# Mutations in an antibody Fv modelled against phosphoribosyl-AMP cyclohydrolase

The starting design was an antibody Fv that sat across strands and loops of phosphoribosyl-AMP cyclohydrolase from Clostridium botulinum. All structures and binding outcomes described here were computed, not measured.

Target sequence: MNLQEILKEIDFKKGEGLIPTIIQDFYSGEVLMLAYMNKESLEKTIETNTTWFWSRSREELWNKGATSGNLQYVKSIHIDCDGDTLLIKVEQVGPACHTGHRSCFYTTLI

Starting design: VH: EVTLKESGPALVKPTQTLTLTCTFSGFSLNYPNDPLGWIRQPPGKALEWLANINFLSKPKYNPSLKNRLTISKDTSKNQVVLTMTNMDPVDTATYYCARETEYGYDVWGQGTMVTVSS VL: DIQMTQSPSSLSASVGDRVTITCLASEDIDNELAWYQQKPGKAPKLLIYAASILHSGVPSRFSGSGSGTDYTLTISSLQPEDFATYYCQQYYRYPLTFGGGTKVEIK

Predicted structure:
Amino acid sequence: MNLQEILKEIDFKKGEGLIPTIIQDFYSGEVLMLAYMNKESLEKTIETNTTWFWSRSREELWNKGATSGNLQYVKSIHIDCDGDTLLIKVEQVGPACHTGHRSCFYTTLI
Amino acid sequence: EVTLKESGPALVKPTQTLTLTCTFSGFSLNYPNDPLGWIRQPPGKALEWLANINFLSKPKYNPSLKNRLTISKDTSKNQVVLTMTNMDPVDTATYYCARETEYGYDVWGQGTMVTVSS
Amino acid sequence: DIQMTQSPSSLSASVGDRVTITCLASEDIDNELAWYQQKPGKAPKLLIYAASILHSGVPSRFSGSGSGTDYTLTISSLQPEDFATYYCQQYYRYPLTFGGGTKVEIK
């Protein structure tokens, strides 16, 4: 499926140009983090085979782990049933969280 | 292994344009997501952010100085260049190049002192 | 623009003292706050990021806390090498802004 065909499956309109994106470890199944993508960051993700996100607060693209080396290599990209959330399964190099934890979901509330 | 080094004139006259170069090594800018930035510090005063540039993103400038600043990069030379027009004695400062990651500015150059006087 | 108000501007302390420095942001910065240490004639050095996470190689006597708009750097037992100026910095939103600094001097 080419980039244009992929983009047709995605409802960017509901999120005003943004789509929430869940990052899951391809091998373990662990959910690692959630961040937001726009069209440009998704295009960069596909082009580079590494995850790119859109920072809402800084209004800029960022490539997760590019300088630290803790890159997220794309294994598969999935869209949810109404087209408004992405699931990307990745090969995660090192920790996904800047805290040093493998996952950003390391705090238990219940 | 990651290094940043500032270079440029130590003395600039009022109204002149300052050009500073940050030369980096120990990492590649082919597809970096982490900005390189410029921060200055007048003698005895606080740090002031000037600009960031990312290889794939539009440059970002301190809005109080945006009409005077231009940041660019030359990936073939591993350099980032800052220009600042219409220099004034109040712009006398140490100018730092630094790399911003998701962990803040984790690598800094040693800084270069720029004095603006007649 | 997000203003960072740092206090105190200076303090005097003895080796072994507990030192607390505060940083107030003019709006919620979602823990996207760094602390830097700067010694005279040297570039700043990253100590803490994400409000509370120690950068690699930073001694455990340094700690950061806080959330929202209110953040604190604590040195639990001041050492001779800790006499320096400390800066907070938000990286939540452009323009990136620093606090005014806190100079920690030997008493």

Numbering is sequential along each chain and follows no antibody scheme. Target Arg58 formed a salt bridge with heavy Glu100 and hydrogen bonds with light Tyr94 and the backbone of light Tyr91. Heavy Asn33 and Leu56 rested against target Trp52, heavy Asp34 and Thr101 met target Thr67, and CDR-L2 lay against target His98 and Thr99. Each mutant was made from, and compared with, the best design so far, called the incumbent.

## Heavy L56G and light Y91W

The mutant carrying heavy L56G and light Y91W ranked level with the start and was not kept. Glycine gave up the leucine's contact with target Trp52 and only grazed Glu40, Lys44 and Leu61. Hydrogen bonds from light position 91 to target Arg58 and from heavy Asp34 to target Thr67 also disappeared. The contacts did not explain why these losses were tolerated.

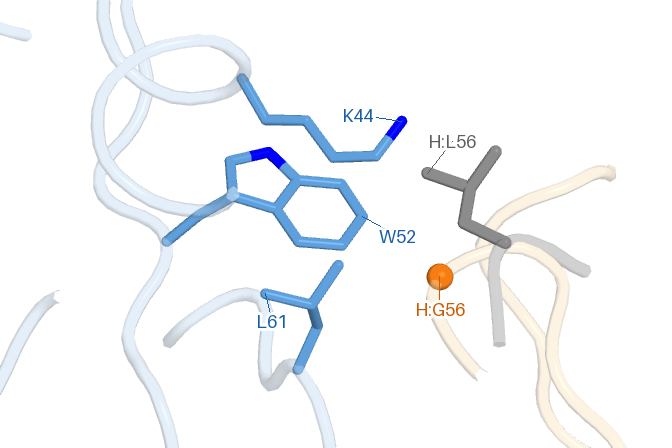
Heavy L56G is shown with target Lys44, Trp52 and Leu61, with the old side chain gray, the new orange and target residues blue. Here and below, any dashes link polar atoms that lie close in one sampled model; the description keeps to bonds found in a majority of the models.

## Heavy R99M and light R93K

Heavy R99M with light R93K left predicted binding essentially unchanged. Heavy Met99 lost the arginine's glancing contact with target Thr67, while light Lys93, still positively charged, settled against target Ser57, which arginine had only brushed. Neither mutation was retained.

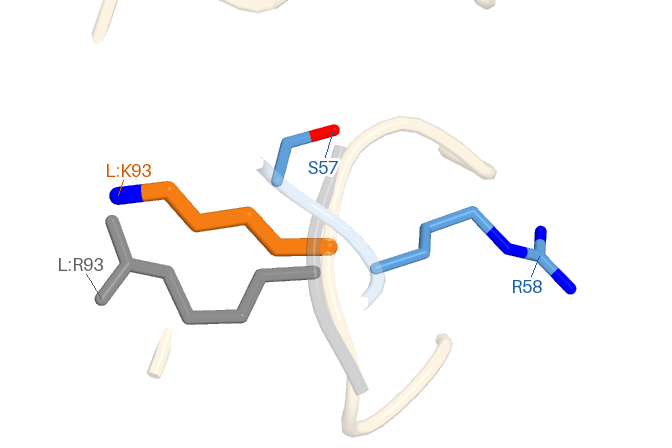
Light R93K is shown beside target Ser57 and Arg58.

## Heavy D34Y and light I53Y

Combining heavy D34Y and light I53Y made no clear difference to the ranking, so the incumbent stood. Heavy Tyr34 replaced aspartate's hydrogen bond to target Thr67 with one to its backbone and lay against Ala66 and Thr67. Light Tyr53 reached target His98 as well as Thr99, but light Ala50 lost His98, suggesting that contact had partly been redistributed.

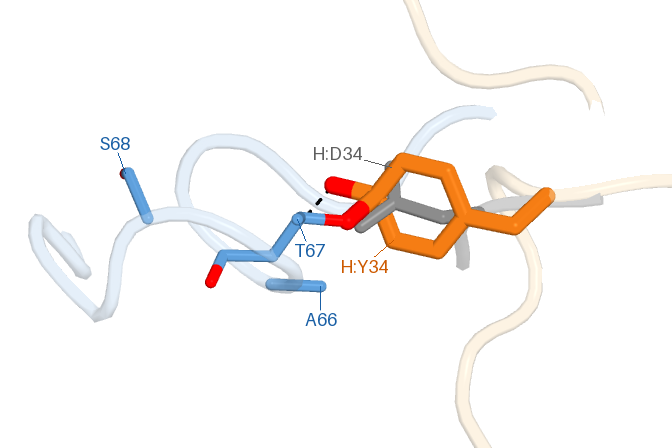
Heavy D34Y appears with target Ala66, Thr67 and Ser68.

## Heavy S57F and light Y92S

Together, heavy S57F and light Y92S were predicted to diminish binding and were dropped. Heavy Ser57 had skimmed target Glu60 and Leu61, whereas phenylalanine found no lasting partner. Light Ser92 kept the backbone hydrogen bond to target Ser57 but lost the tyrosine's packing there. Either change could have been responsible.

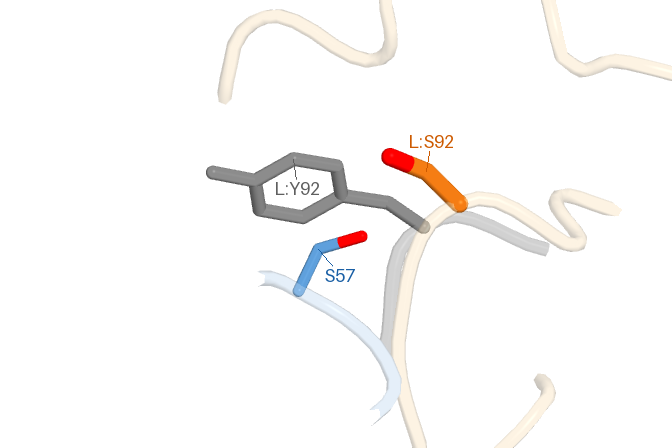
Light Y92S is drawn next to target Ser57.

## Heavy L56Q

Heavy L56Q alone was predicted to boost binding, and this mutant became the incumbent. The CDR-H2 residue shifted its contact from target Trp52 to Leu61. With the charged target residues Glu40 and Lys44 nearby, a flexible side chain with a polar tip may have suited the site better than leucine.

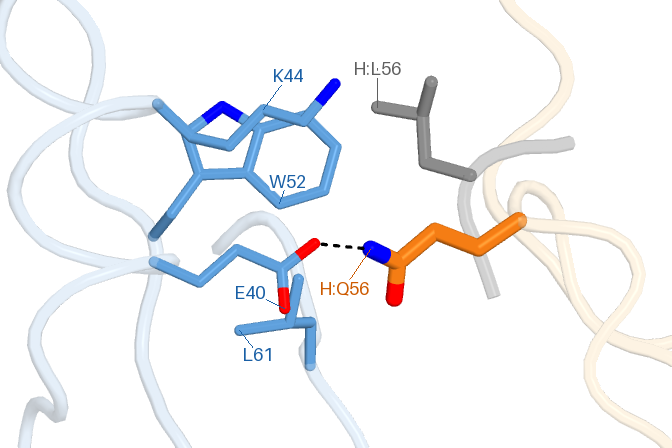
Heavy L56Q is shown among target Glu40, Lys44, Trp52 and Leu61.

## Heavy Y103F and light H55W

The mutant with heavy Y103F and light H55W ranked alongside the incumbent and was set aside. Heavy Phe103 leaned on target Ser68, which tyrosine had only grazed, while heavy Gln56 lost target Leu61. Light position 55 made no lasting contact with either side chain. The tyrosine hydroxyl appeared dispensable in this combination.

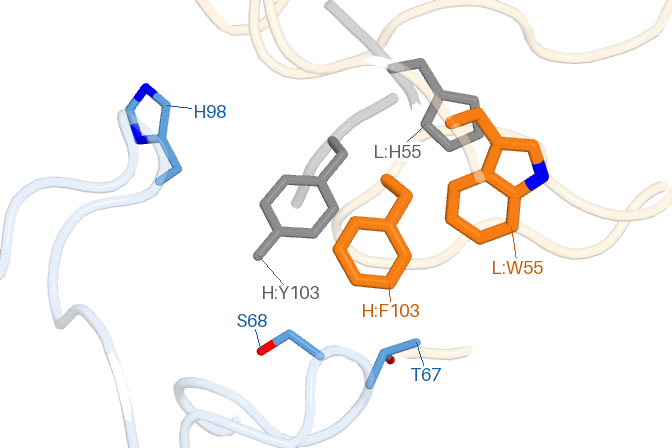
Heavy Y103F and light H55W appear with target Thr67, Ser68 and His98.

## Light I53N

Light I53N was neutral in the model and was not adopted. The amide traded isoleucine's packing against target Thr99 for a hydrogen bond to the His98 backbone. Heavy Glu102 gained a hydrogen bond to target Ser68, and heavy Gln56 lost target Leu61. This CDR-L2 position seemed to accept polar and nonpolar residues alike.

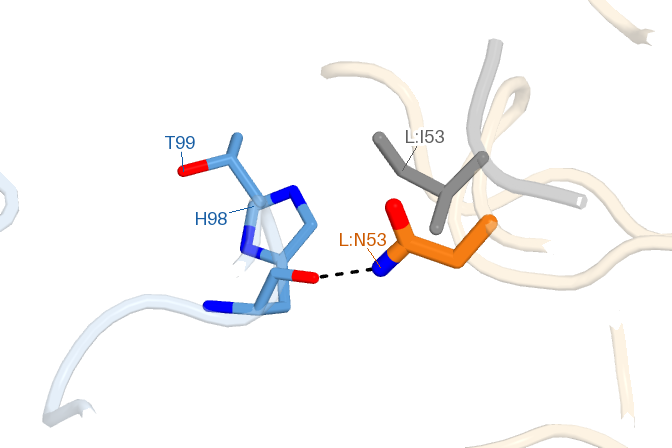
Light I53N is shown beside target His98 and Thr99.

## Light Y49T

The framework mutation light Y49T left the ranking about the same and the incumbent in place. Neither tyrosine nor threonine engaged the target consistently, which probably explains the tolerance. The contact between heavy Gln56 and target Leu61 again vanished without evident cost.

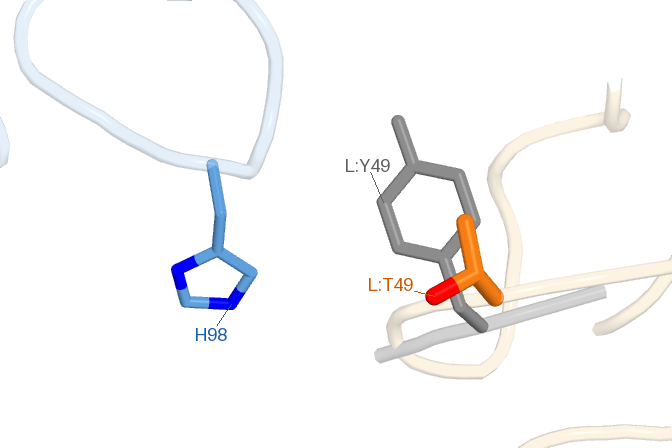
Light Y49T is drawn with target His98.

## Heavy D34K and T101I

With heavy D34K and T101I, the design was about as likely to bind, by the model, and neither was kept. Both new residues only brushed target Thr67, giving up aspartate's hydrogen bond and threonine's packing. Heavy Gln56 and light Tyr94 also lost packing against target Leu61 and Glu60, respectively. Perhaps in compensation, heavy Pro32 met target Trp52 and Asn63, and heavy Asn33 hydrogen-bonded to the latter's backbone.

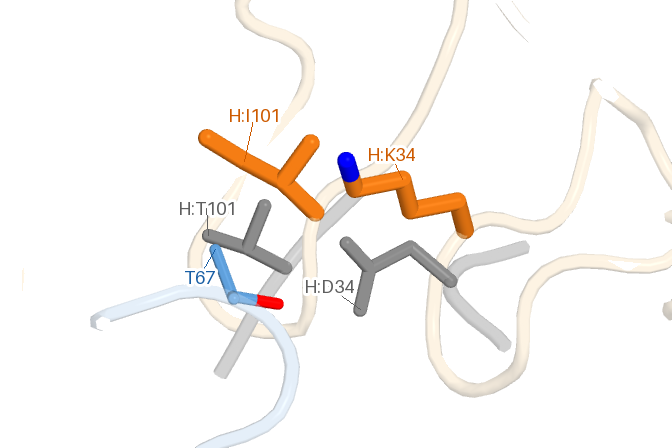
Heavy D34K and T101I are shown with target Thr67.

## Light R93Q and Y94E

Light R93Q with Y94E ranked far worse and was rejected. Light Arg93 had rested on target Ser57, and light Tyr94 had made packing contacts and hydrogen bonds with target Arg58 and Glu60. The mutant could not be placed reliably. Replacing an aromatic ring with a negative charge near target Glu60 was a plausible cause, though neither mutation was tested alone.

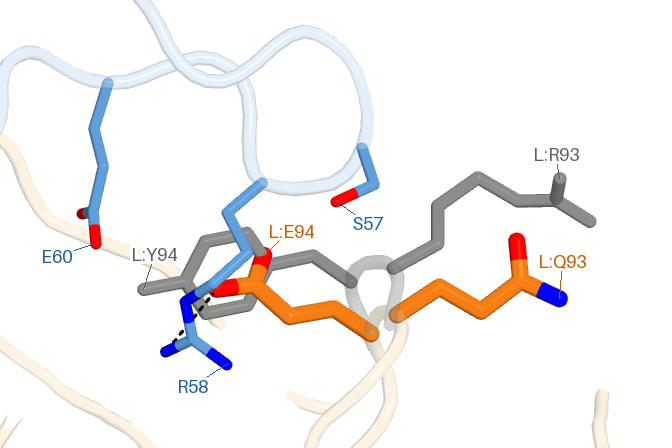
Light Y94E and R93Q appear with target Ser57, Arg58 and Glu60.

## Heavy P35W and light Y91D

Heavy P35W and light Y91D made binding less likely, by the model, and were discarded. Where proline had grazed target Arg58, heavy Trp35 lay against Glu60 and hydrogen-bonded to it. Heavy Pro32 gained target Trp52, and heavy Asn33 gained target Ala66 and the Asn63 backbone bond. However, light Asp91 lost the backbone hydrogen bond to target Arg58, and heavy Gln56 lost target Leu61. The contacts did not single out a cause.

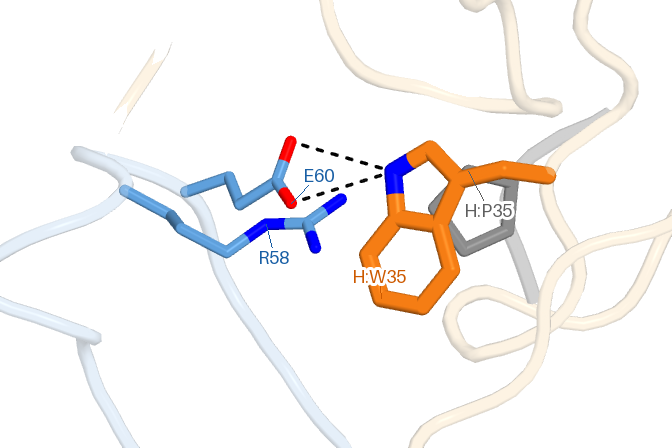
Heavy P35W is shown beside target Arg58 and Glu60.

## Heavy Y31S and P35S

The pair heavy Y31S and P35S ranked better and joined L56Q in the incumbent. Heavy Tyr31 had leaned on target Trp52 and heavy Pro35 had skimmed target Arg58, but neither serine held a contact. Instead, heavy Pro32 settled against target Trp52 and Asn63, and heavy Asn33 hydrogen-bonded to the Asn63 backbone. Heavy Asp34 lost its bond to target Thr67, while heavy Gln56 and light Tyr94 lost packing against target Leu61 and Glu60.

The serines may have let CDR-H1 seat more comfortably. Similar contacts had arisen in earlier mutants without benefit, however, so they did not fully explain the gain, and neither mutation could be credited separately.

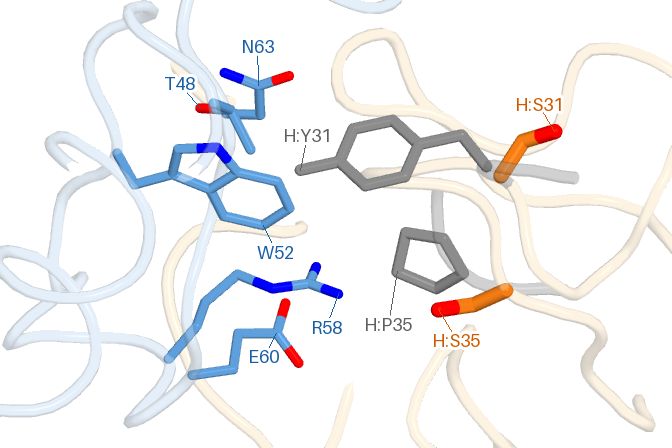
Heavy Y31S and P35S are drawn with target Thr48, Trp52, Arg58, Glu60 and Asn63.

## Heavy L36V and light Y94W

Predicted binding held steady with heavy L36V and light Y94W, which were not carried forward. Heavy position 36 had no lasting contact before or after. Light Trp94, like tyrosine, lay against target Arg58, now hydrogen-bonding to its backbone, and heavy Lys60 gained a salt bridge with target Glu59. Another large aromatic residue could apparently serve here.

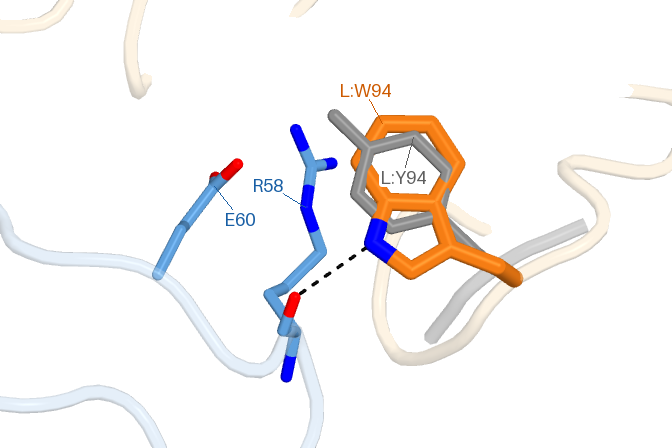
Light Y94W appears with target Arg58 and Glu60.

## Heavy N33Q and light L96Y

Heavy N33Q with light L96Y was predicted to diminish binding sharply, and the incumbent remained. Heavy Asn33 had fitted against target Trp62 and Asn63, while light Leu96 had just reached target Arg58. No dependable binding arrangement emerged. The longer amide might have missed the backbone hydrogen bond, or the tyrosine might have crowded the interface.

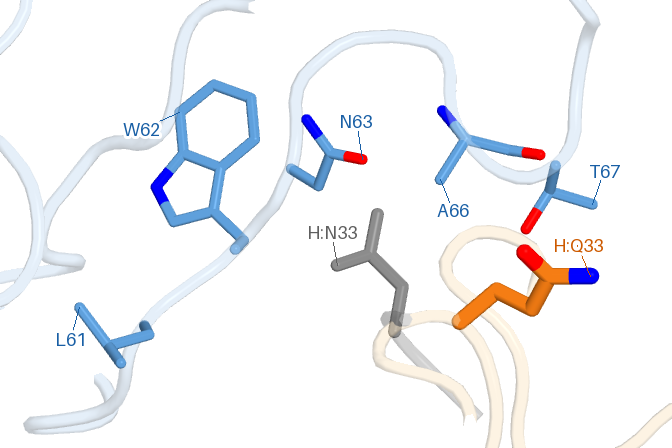
Heavy N33Q is shown with target Leu61, Trp62, Asn63, Ala66 and Thr67.

## Heavy N33V

On its own, heavy N33V ranked far worse and was rejected. Valine contacted target Ala66 and Thr67 in place of Trp62 and Asn63, and its nonpolar side chain could not form hydrogen bonds. Although light Tyr94 regained packing against target Glu60, this single mutation suggested that asparagine's polar fit mattered much more.

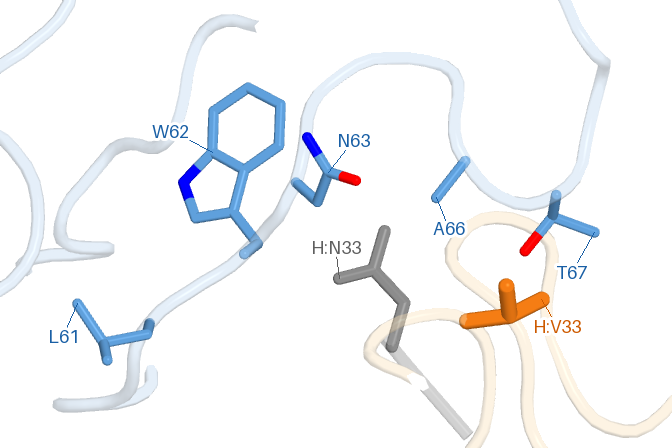
Heavy N33V appears with target Leu61, Trp62, Asn63, Ala66 and Thr67.

## Heavy N33F and N52Y

The mutant bearing heavy N33F and N52Y was far less likely to bind, by the model, and was dropped. Its placement was too uncertain to assign contacts. Phenylalanine removed the amide beside target Trp62 and Asn63, while tyrosine added bulk where heavy Asn52 had brushed target Arg58. Losing heavy Asn33 may have been enough, judging from the valine mutant.

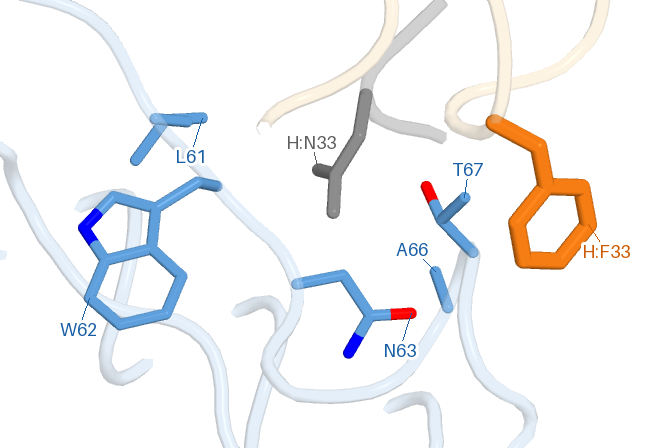
Heavy N33F is laid onto the earlier design's pose, with target Leu61, Trp62, Asn63, Ala66 and Thr67.

## Light Y91H and Y94P

Light Y91H with Y94P ranked worse and was not retained. Light His91 preserved the backbone hydrogen bond to target Arg58, but light Pro94 only grazed target Ser57 and Arg58. Loss of the tyrosine's packing and hydrogen bond at light position 94 seemed the likelier cause, despite heavy Lys60 gaining a hydrogen bond to the target Arg58 backbone and a salt bridge with Glu60.

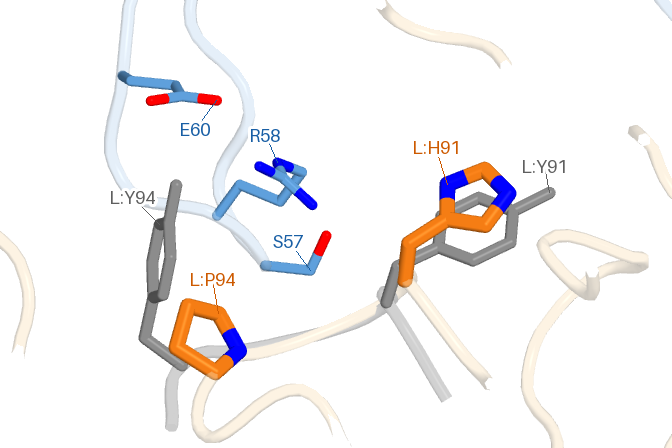
Light Y94P and Y91H are drawn with target Ser57, Arg58 and Glu60.

## The final design and the target's preferences

The best design overall carried heavy Y31S, P35S and L56Q. It ranked far better than the start, and its interface was predicted with moderate confidence.

Final design: VH: EVTLKESGPALVKPTQTLTLTCTFSGFSLNSPNDSLGWIRQPPGKALEWLANINFQSKPKYNPSLKNRLTISKDTSKNQVVLTMTNMDPVDTATYYCARETEYGYDVWGQGTMVTVSS VL: DIQMTQSPSSLSASVGDRVTITCLASEDIDNELAWYQQKPGKAPKLLIYAASILHSGVPSRFSGSGSGTDYTLTISSLQPEDFATYYCQQYYRYPLTFGGGTKVEIK

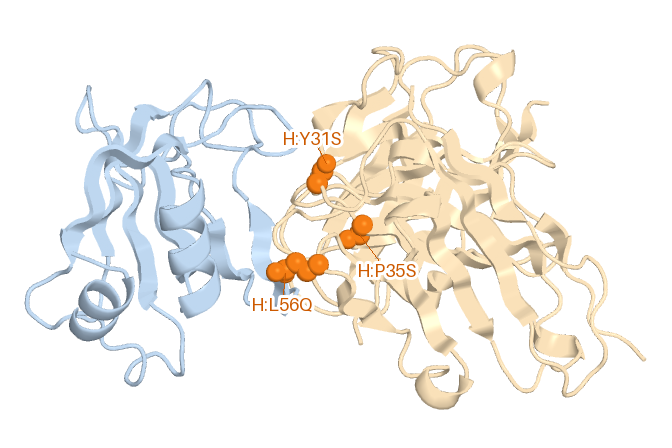
The whole final complex is shown with the target pale blue, the binder pale orange and side chains that differ from the start as orange spheres.

The predictions favored asparagine at heavy position 33, set against target Trp62 and hydrogen-bonded to the Asn63 backbone, with serines together at heavy positions 31 and 35. Heavy Pro32 and Phe55 offered nonpolar surfaces to target Trp52. Glutamine was preferred to leucine at heavy position 56 and hydrogen-bonded to target Glu40 in the final model.

Target Arg58 was held by acidic heavy Glu100, the backbone of light Tyr91 and an aromatic residue at light position 94, either tyrosine or tryptophan. Light Tyr92 and Arg93 covered target Ser57, heavy residues 101 to 103 covered target Thr67, and light Ala50 met target His98.

The predictions argued against replacing heavy Asn33. On the weaker evidence of paired mutations, they also disfavored removing the rings at light positions 92 and 94, and combining bulky heavy Trp35 with acidic light Asp91.